A binder at this site had to meet charged side chains, exposed backbone and aromatic rings spread across strands and loops, and to compensate the polar groups for the water it displaced. The target was an SH3b domain-containing protein from Cyanophyceae, and the binder was an antibody Fv.

Target sequence: MSDCNVRIVGRERGTRVNLRDGAGTEYSSPSYLLVGQYVNMLNNASGNRISREDSEGYTWYYVEYEPSATRGWLREDFIAPRCS

Starting design: VH: EVQLVESGAEVKKPGASVKVSCKASGYTFTDYYIHWVRQAPGQRLEWMGWISAYRGDTKYSQKFQDRVTITRDTSASTAYMELSSLRSEDTAIYYCARTEDYSIYYDYYETDGGLDYWGQGTLVTVSS VL: QSALTQPASVSGSPGQSITISCTGTSSDVELEGAVSWFQQHPGKAPKLMLYDNSKRASGVSSRFSGSKSGNTASLTISGLQAEDEADYYCSSDLLDREIVFGGGTKLTVL

Predicted structure:
């Protein structure tokens, strides 16, 4: 599994960022993360980053918050670039 | 004014089901989650689950997931909680309460708010 | 299983300050989300006093304040009054949007 551990970013630490069950704001948000937390960027079986574009052209990534094993989709602008 | 009004008290036998309603008024029903929380006599508050009034998706406590069903009717601004296979330990007051669902309109926000308004509670008595 | 631990009871005299603690029992997951505090008088539904660790609900006296540090949240009531005698519950809004409640604390005003 990828070792890509990245920080959730935003203007203020502790602000909520939705974690969605699909790539786009139309999808339900069964959980959320906080600015300043770290997540693992998940890869498919071929070792490629799991990602999808939404209808507005934003890229979403499938991530895992390891302490609770919570997974979901997170939009690219809330993720610090680390695993380039 | 914001109100959540629950259905009346129920007396049930073990093995039966109960369905409690929670009618909302004074606010936009679809902007909120409706939570169900119960309290047995002299005991702690116990979260059972929620429904998004907007999307209709639910989350259930692991303890209740096999017996609870939460639904809503947006045209009636009403949420329902059904608990099946009742046991004597299910004797409790059942509350509905709301939290704002900021995820409808935002991906980034400071708070969902708290459980700010509660129903008056519905006593369900399960006699063995 | 996630749980929040509160003292079973606390007491104070009119005019004093008291603090009620709320501690996660098994991991930081319990207190990573937001903590709320509720007051419950006998026969009544719970009333939201504080949310998001320290924000006062509408109409709640500034005598009620809250904080969170590490695995412990605290509710402080200053200028204790007879009407403050009630049960107090903490809750945590978990990251998966589940809610966990503490066991409750009975406040007695002597």
């Amino acid at each position: 599994m990828s070792d890509c551990n990245v920080r959730i970013v935003g203007r203020e630490r502790g602000t909520r960022v939705n974690l969605r069950d699909g790539a786009g704001t139309e999808y339900s948000s069964p959980s959320y993360l906080l600015v300043g937390q770290y997540v693992n960027m998940l890869n498919n079986a071929s070792g490629n980053r799991i990602s999808r574009e939404d209808s507005e052209g934003y890229t979403w990534y499938y991530v895992e918050y390891e302490p609770s094993a919570t997974r979901g989709w997170l939009r690219e602008d809330f993720i610090a670039p680390r695993c380039s | 004014e914001v109100q959540l009004v629950e259905s009346g008290a129920e007396v049930k036998k073990p093995g039966a089901s109960v369905k409690v309603s929670c009618k909302a008024s004074g606010y936009t029903f679809t902007d909120y989650y409706i939570h169900w929380v119960r309290q047995a006599p002299g005991q702690r508050l116990e979260w059972m689950g929620w429904i998004s009034a907007y999307r209709g998706d639910t989350k259930y406590s692991q303890k209740f997931q096999d017996r609870v069903t939460i639904t809503r009717d947006t045209s009636a601004s009403t949420a329902y909680m059904e608990l099946s296979s009742l046991r004597s330990e299910d004797t409790a007051i059942y509350y509905c309460a709301r939290t704002e669902d900021y995820s409808i309109y935002y991906d980034y926000y400071e708070t969902d708010g708290g459980l700010d308004y509660w129903g008056q509670g519905t006593l369900v008595t399960v006699s063995s | 299983q996630s749980a929040l631990t509160q003292p079973a009871s606390v007491s104070g005299s009119p005019g004093q300050s008291i603090t009620i603690s709320c501690t996660g029992t098994s991991s930081d997951v319990e207190l990573e989300g937001a903590v709320s505090w509720f007051q419950q008088h006998p026969g009544k539904a719970p009333k939201l006093m504080l949310y998001d660790n320290s924000k006062r609900a509408s109409g709640v006296s500034s005598r009620f304040s809250g904080s969170k540090s590490g695995n412990t949240a605290s509710l402080t009531i200053s200028g204790l009054q007879a009407e403050d005698e009630a049960d107090y519950y903490c809750s945590s809004d978990l990251l998966d949007r589940e809610i966990v409640f503490g066991g409750g604390t009975k406040l007695t005003v002597l």

All structures and outcomes described here were computed, and none was measured. Numbering runs sequentially along each chain, with antibody residues marked heavy or light. Each step was compared with the parent sequence, the best design up to that point.

With valine in place of light Gly33, in CDR-L1, the antibody was predicted to bind with about unchanged strength. Both residues only grazed target Tyr32, so the added hydrophobic group apparently found little to cover. The backbone hydrogen bond from heavy Glu110 to target Arg16 was lost, and glycine was kept.

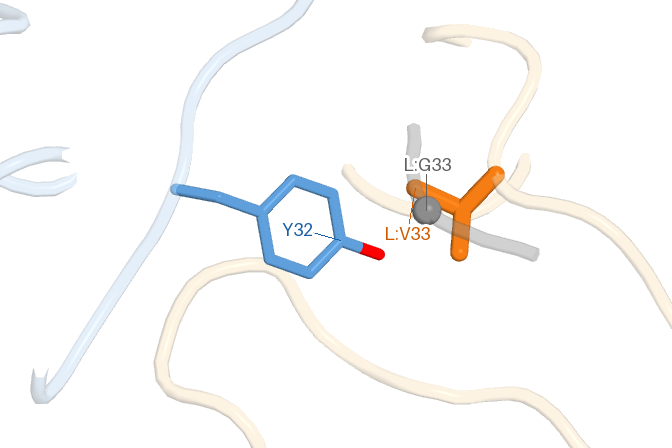
Valine in place of light Gly33 beside target Tyr32, with the old side chain gray, the new one orange and the target blue. These views use one predicted model apiece and draw its polar contacts as dashes; the text goes by what most predictions agree on, which may be fewer bonds.

Phenylalanine in place of light Arg97, in CDR-L3, greatly weakened predicted binding. The arginine had hydrogen-bonded to target Asn18 and Ser29 while lying against Pro30, Ser31 and Tyr32. The variant could not be placed reliably, but a ring with no hydrogen-bond donors was probably a poor substitute among these polar groups.

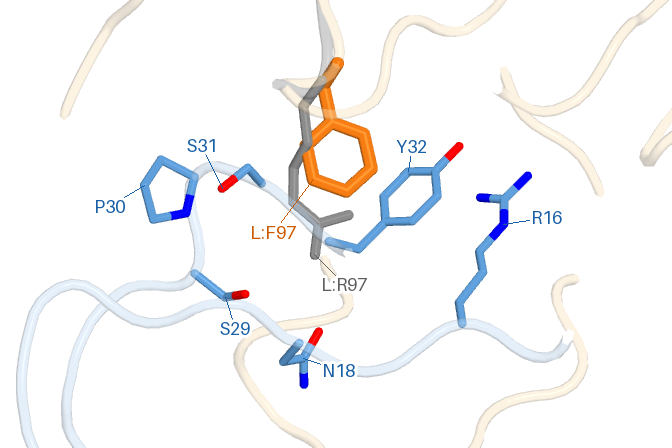
Phenylalanine in place of light Arg97, with target Asn18, Ser29 and Tyr32.

Tyrosine in place of light Arg97 was worth a look, because it too severely impaired predicted binding. It offered a hydroxyl, yet gave no dependable binding geometry. Together the aromatic swaps suggested that this spot suited arginine's flexible reach and spread of donors, and arginine stayed.

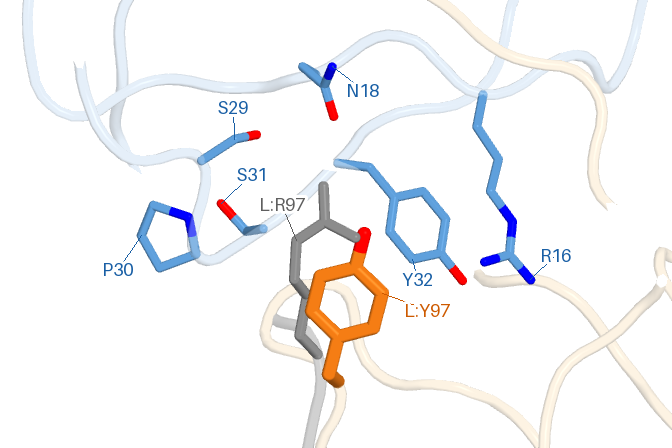
Tyrosine in place of light Arg97, with target Asn18, Ser29 and Tyr32.

On the next prediction, glutamine in place of heavy Tyr33, in CDR-H1, made binding much weaker. The antibody's placement became uncertain, although the tyrosine had merely brushed target Ser29. That contact did not explain the loss; perhaps the ring supported neighbouring antibody loops. The swap was dropped.

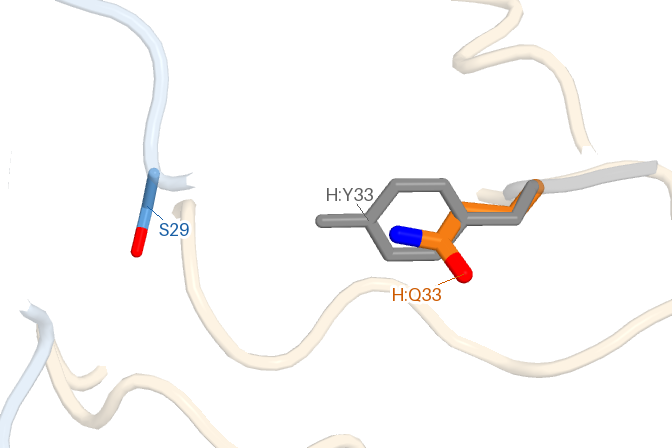
Glutamine in place of heavy Tyr33, overlaid on the parent pose near target Ser29.

Once glutamine was introduced in place of heavy Asp107, in CDR-H3, the antibody became a tighter predicted binder. Aspartate had paired its backbone with that of target Asn18, formed a salt bridge with Arg20 and rested against Phe78. Glutamine kept the pairing and the ring contact, and exchanged the salt bridge for a hydrogen bond. It also added a hydrogen bond to the target Asn18 backbone and packing against Asn18 and Trp60.

A longer amide that both donates and accepts hydrogen bonds seemed to suit this partly aromatic patch, even though heavy Tyr109 lost its hydrogen bond to target Asn18 and heavy Glu110 its backbone bond to target Arg16. This variant became the parent sequence.

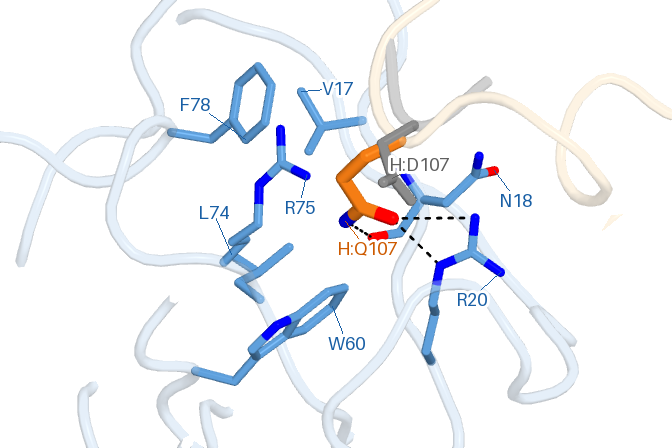
Glutamine in place of heavy Asp107, with target Asn18, Arg20, Trp60 and Phe78.

Bearing glutamate in place of heavy Tyr109, in CDR-H3, the antibody was predicted to bind far less strongly. Backbone pairing and packing with target Arg16 survived, but packing against Asn18 went, as did the contact of heavy Tyr108 with target Val35 and the hydrogen bond from light Glu32 to target Tyr65. Gains elsewhere, including a salt bridge from light Asp93 to target Arg16, apparently could not make up for the missing ring. Tyrosine was retained.

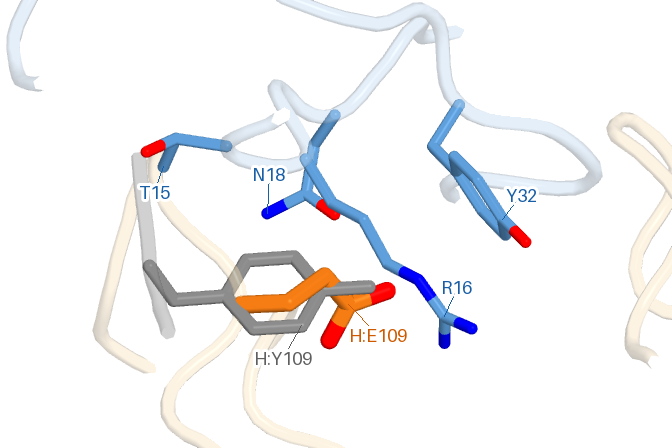
Glutamate in place of heavy Tyr109, with target Arg16 and Asn18.

Tyrosine in place of light Asp93, in CDR-L3, sharply weakened modelled binding. Aspartate had nestled against target Tyr32, hydrogen-bonding through both backbone and side chain. No trustworthy arrangement emerged for the variant, possibly because the bulky ring disturbed that close fit, and it was set aside.

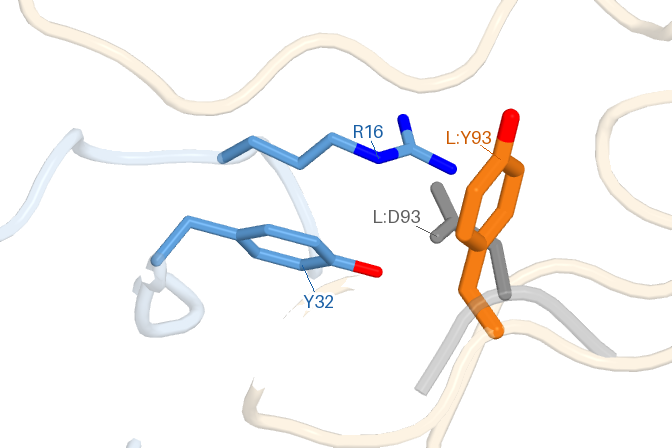
Tyrosine in place of light Asp93, overlaid on the parent pose with target Arg16 and Tyr32.

Tyrosine in place of heavy Ser103, in CDR-H3, deserved attention because it badly impaired computed binding. Serine had hydrogen-bonded to target Arg20 through its backbone. The variant had no reliable placement, which hinted that a large side chain obstructed the loop's approach. Serine stayed.

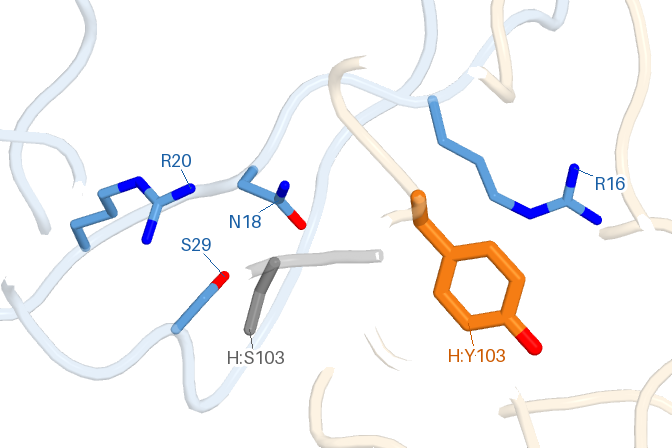
Tyrosine in place of heavy Ser103, overlaid on the parent pose with target Asn18, Arg20 and Ser29.

According to the prediction, glutamine in place of heavy Ser103 also made binding much weaker. Again the complex was uncertain and the swap was discarded. Glutamine is polar and flexible, so polarity alone seemed insufficient to replace the small serine beside target Arg20.

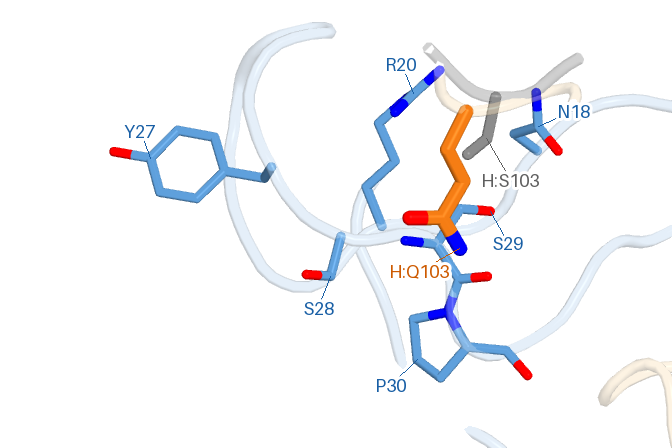
Glutamine in place of heavy Ser103, overlaid on the parent pose with target Asn18, Arg20 and Ser29.

With tryptophan in place of heavy Tyr109, the antibody became a weaker predicted binder. The larger ring preserved the contacts with target Arg16 and Asn18 and reached Tyr32. However, neighbouring heavy Tyr108 lost its packing against target Gly10 and its hydrogen bonds to the Arg11 and Glu12 backbone. Tryptophan cost less than glutamate had, suggesting that a ring helped here and that tyrosine, which was kept, fitted better.

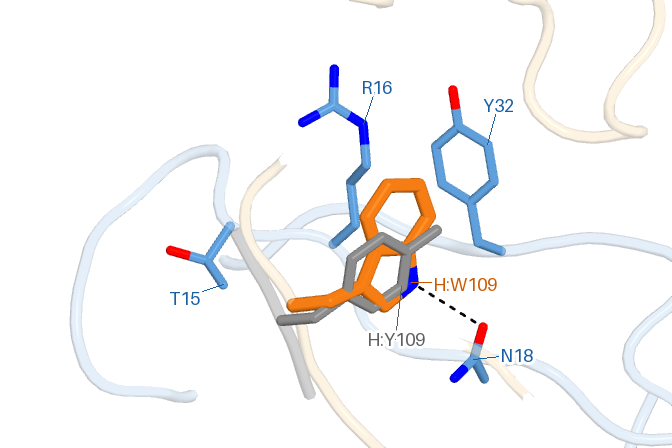
Tryptophan in place of heavy Tyr109, with target Arg16, Asn18 and Tyr32.

Carrying arginine in place of heavy Tyr108, in CDR-H3, the antibody was expected to bind far less strongly. Tyrosine had covered target Gly10, Arg11, Thr15, Val17, Val35 and Phe78 and hydrogen-bonded to the Arg11 and Glu12 backbone. The variant's position was unresolved, and it was not kept. A flexible, charged chain probably matched this partly hydrophobic surface poorly.

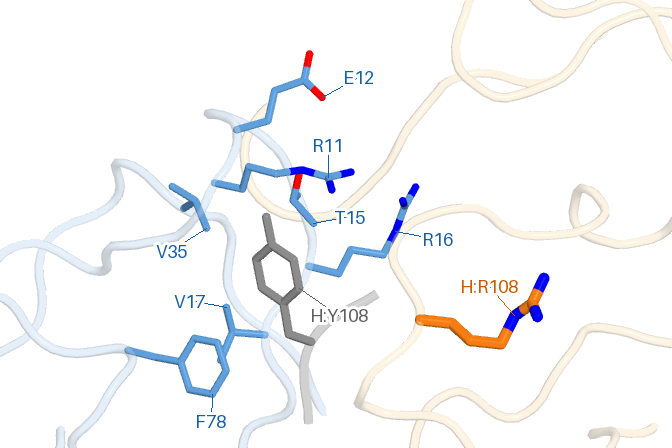
Arginine in place of heavy Tyr108, overlaid on the parent pose with target Thr15, Val17, Val35 and Phe78.

Tryptophan in place of light Leu95, in CDR-L3, greatly weakened predicted binding. Leucine had paired backbones with target Tyr32 and tucked against Tyr32, Leu34 and Tyr65. Tryptophan is also hydrophobic, but it gave no convincing complex, perhaps because its rigid bulk prevented that pairing. Leucine remained.

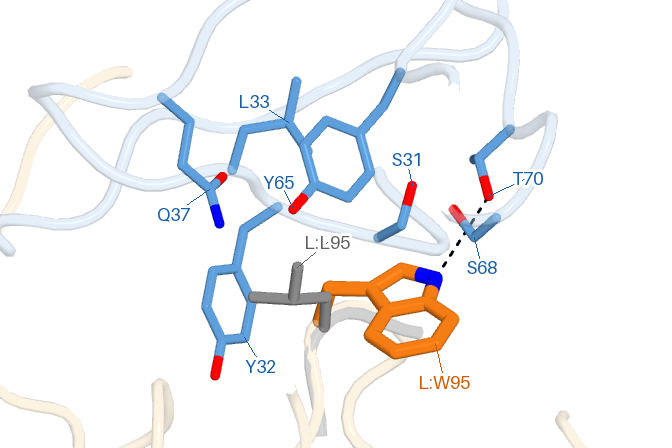
Tryptophan in place of light Leu95, with target Tyr32, Leu33 and Tyr65.

Asparagine in place of light Asp96, in CDR-L3, was worth a look, because it improved predicted binding. Either residue only skimmed target Pro30 and Ser31. Elsewhere, heavy Lys59 gained a hydrogen bond to the target Pro30 backbone and light Arg97 settled against target Ser29, while light Asp93 lost its side-chain hydrogen bond to target Tyr32 and light Leu95 left target Leu34. Removing a charge while preserving shape may have let the neighbours adjust, though these mixed changes gave no clear explanation. The swap joined heavy Gln107 in the parent sequence.

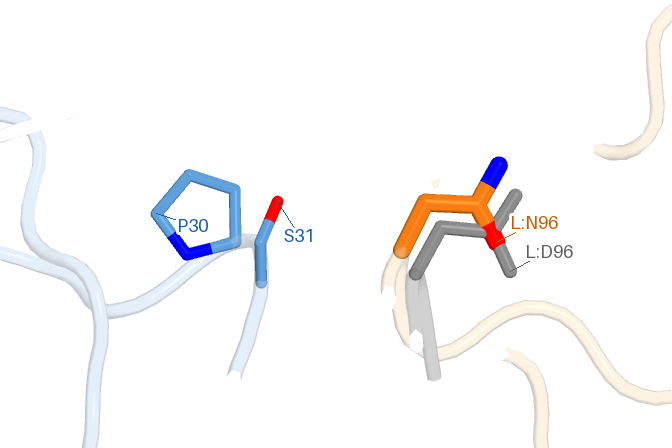
Asparagine in place of light Asp96, with target Pro30 and Ser31.

As modelled, aspartate in place of heavy Ser103 made binding much weaker. It kept the backbone hydrogen bond to target Arg20 and added a salt bridge to it. Yet heavy Gln107 lost packing against target Asn18, and heavy Tyr108 lost its contacts with target Glu12 and Val35. Accommodating the carboxylate seemed to unsettle the rest of the loop, and serine was retained.

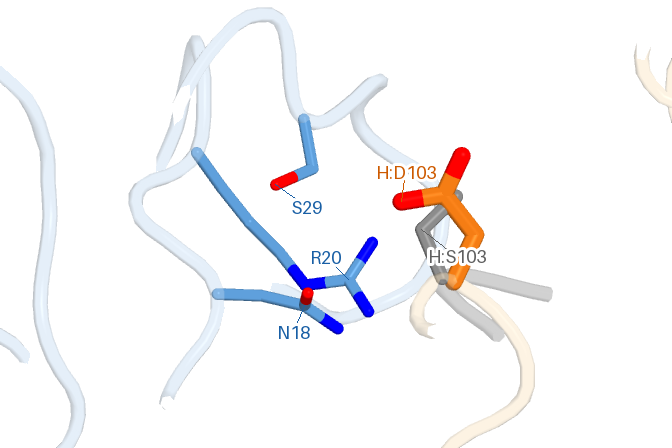
Aspartate in place of heavy Ser103, with target Asn18, Arg20 and Ser29.

Once glutamine was put in place of heavy Ser103 again, now alongside light Asn96, the antibody became a far weaker predicted binder. Serine's backbone bond to target Arg20 gave way to an uncertain complex, and the swap was dropped. Every replacement tried here was larger than serine, consistent with limited room.

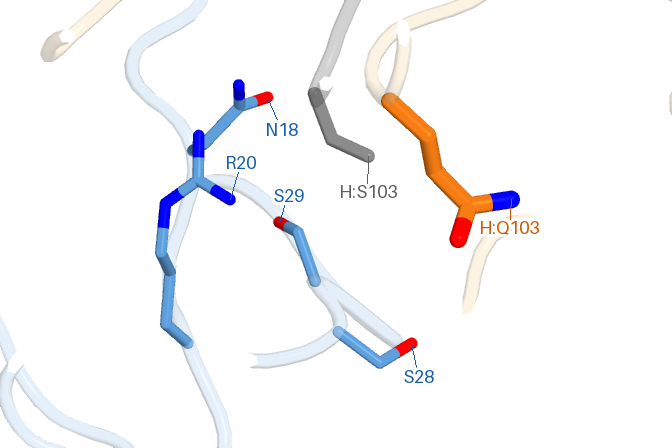
Glutamine in place of heavy Ser103, with target Asn18, Arg20, Ser28 and Ser29.

Bearing lysine in place of heavy Arg55, in CDR-H2, the antibody was predicted to bind less strongly. Both residues lay against target Ser28 and near the like charge of Arg20. Arginine, however, hydrogen-bonded to the target backbone at Thr25 and Glu26, whereas lysine bonded at Tyr27. The broad guanidinium group probably spanned this loop better, and arginine stayed.

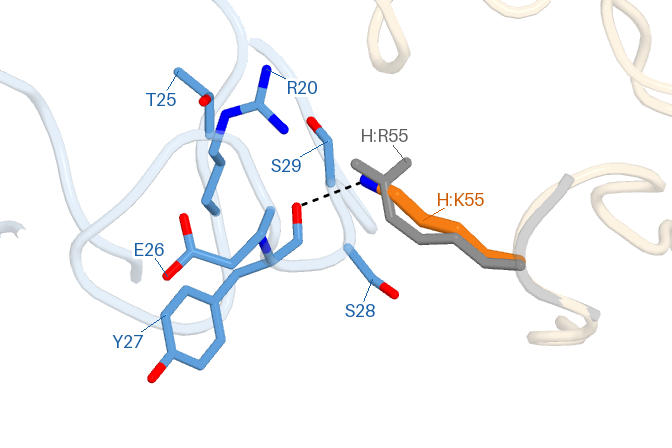
Lysine in place of heavy Arg55, with target Arg20, Thr25, Glu26, Tyr27 and Ser28.

Lysine in place of heavy Thr99, at the base of CDR-H3, strengthened predicted binding. Neither residue touched the target consistently, so the effect was presumably indirect, perhaps through loop shape. Heavy Glu110 regained its backbone hydrogen bond to target Arg16, and heavy Asp112 came to rest against that arginine. Heavy Tyr108 gained contact with target Val17 while giving up Gly10 and the hydrogen bonds to Arg11 and Glu12. The swap entered the parent sequence.

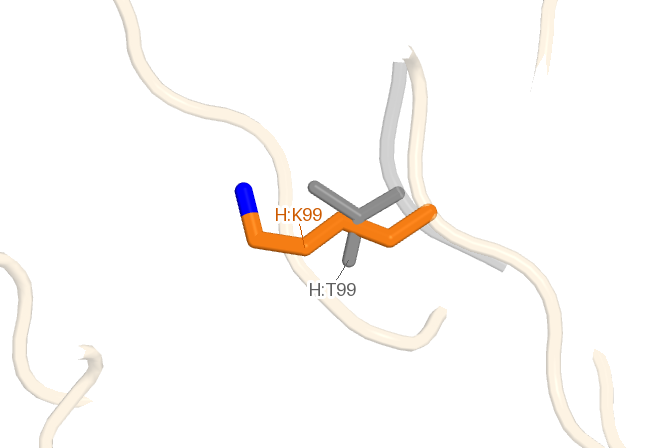
Lysine in place of heavy Thr99, with no target residue near enough to draw.

Phenylalanine in place of heavy Tyr106, in CDR-H3, was instructive because it hardly moved predicted binding. Both residues hydrogen-bonded to target Asn18 and Arg20 through their backbone, so the hydroxyl appeared dispensable. The parent sequence kept tyrosine.

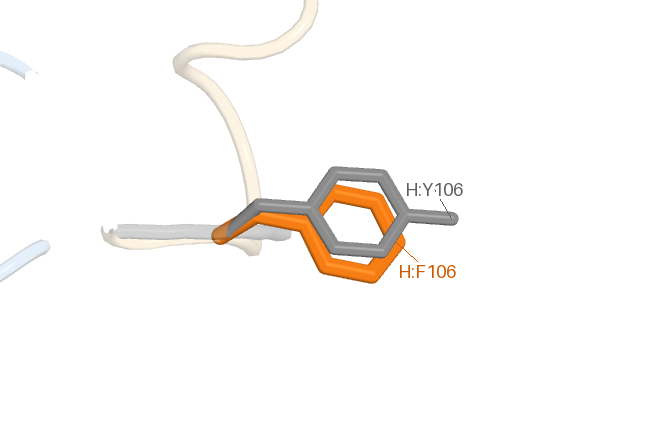
Phenylalanine in place of heavy Tyr106, with no target residue near enough to draw.

The best design overall carried heavy Lys99, heavy Gln107 and light Asn96. Its interface was confidently modelled, and its predicted binding was far better than that of the starting design.

Final design: VH: EVQLVESGAEVKKPGASVKVSCKASGYTFTDYYIHWVRQAPGQRLEWMGWISAYRGDTKYSQKFQDRVTITRDTSASTAYMELSSLRSEDTAIYYCARKEDYSIYYQYYETDGGLDYWGQGTLVTVSS VL: QSALTQPASVSGSPGQSITISCTGTSSDVELEGAVSWFQQHPGKAPKLMLYDNSKRASGVSSRFSGSKSGNTASLTISGLQAEDEADYYCSSDLLNREIVFGGGTKLTVL

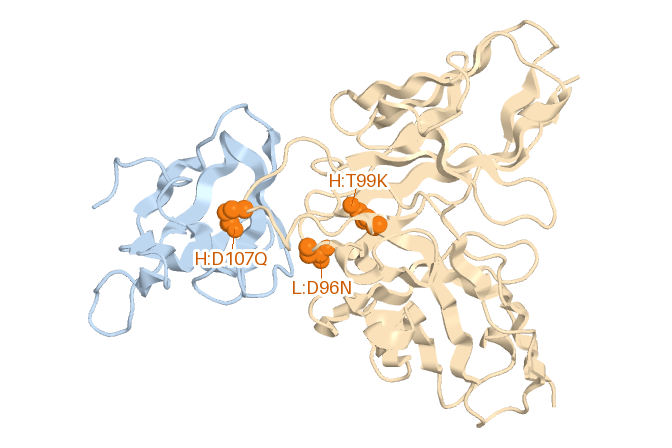
The final complex, with the target pale blue, the antibody pale orange and the side chains that differ from the start as orange spheres.

The predictions favored a binder whose heavy CDR-H3 backbone engaged target Arg16, Asn18 and Arg20. That loop did best with a small serine at heavy 103, a long neutral amide at heavy 107 reaching target Trp60 and Phe78, and tyrosines at heavy 108 and 109, while either ring tried served at heavy 106. Around target Tyr32 they favored compact aspartate and leucine at light 93 and 95. Arginines at light 97 and heavy 55 supplied donors to the target loop from Thr25 to Pro30.

Positions with little direct contact mattered too, with tyrosine preferred at heavy 33, lysine at heavy 99 and asparagine at light 96. The predictions argued against enlarging heavy 103, putting aromatic rings at the light CDR-L3 contacts, or replacing the rings at heavy 108 and 109 with charges. They also gave no support to seeking a salt bridge with target Arg20 for its own sake: at both heavy 103 and heavy 107, the favored residue was neutral.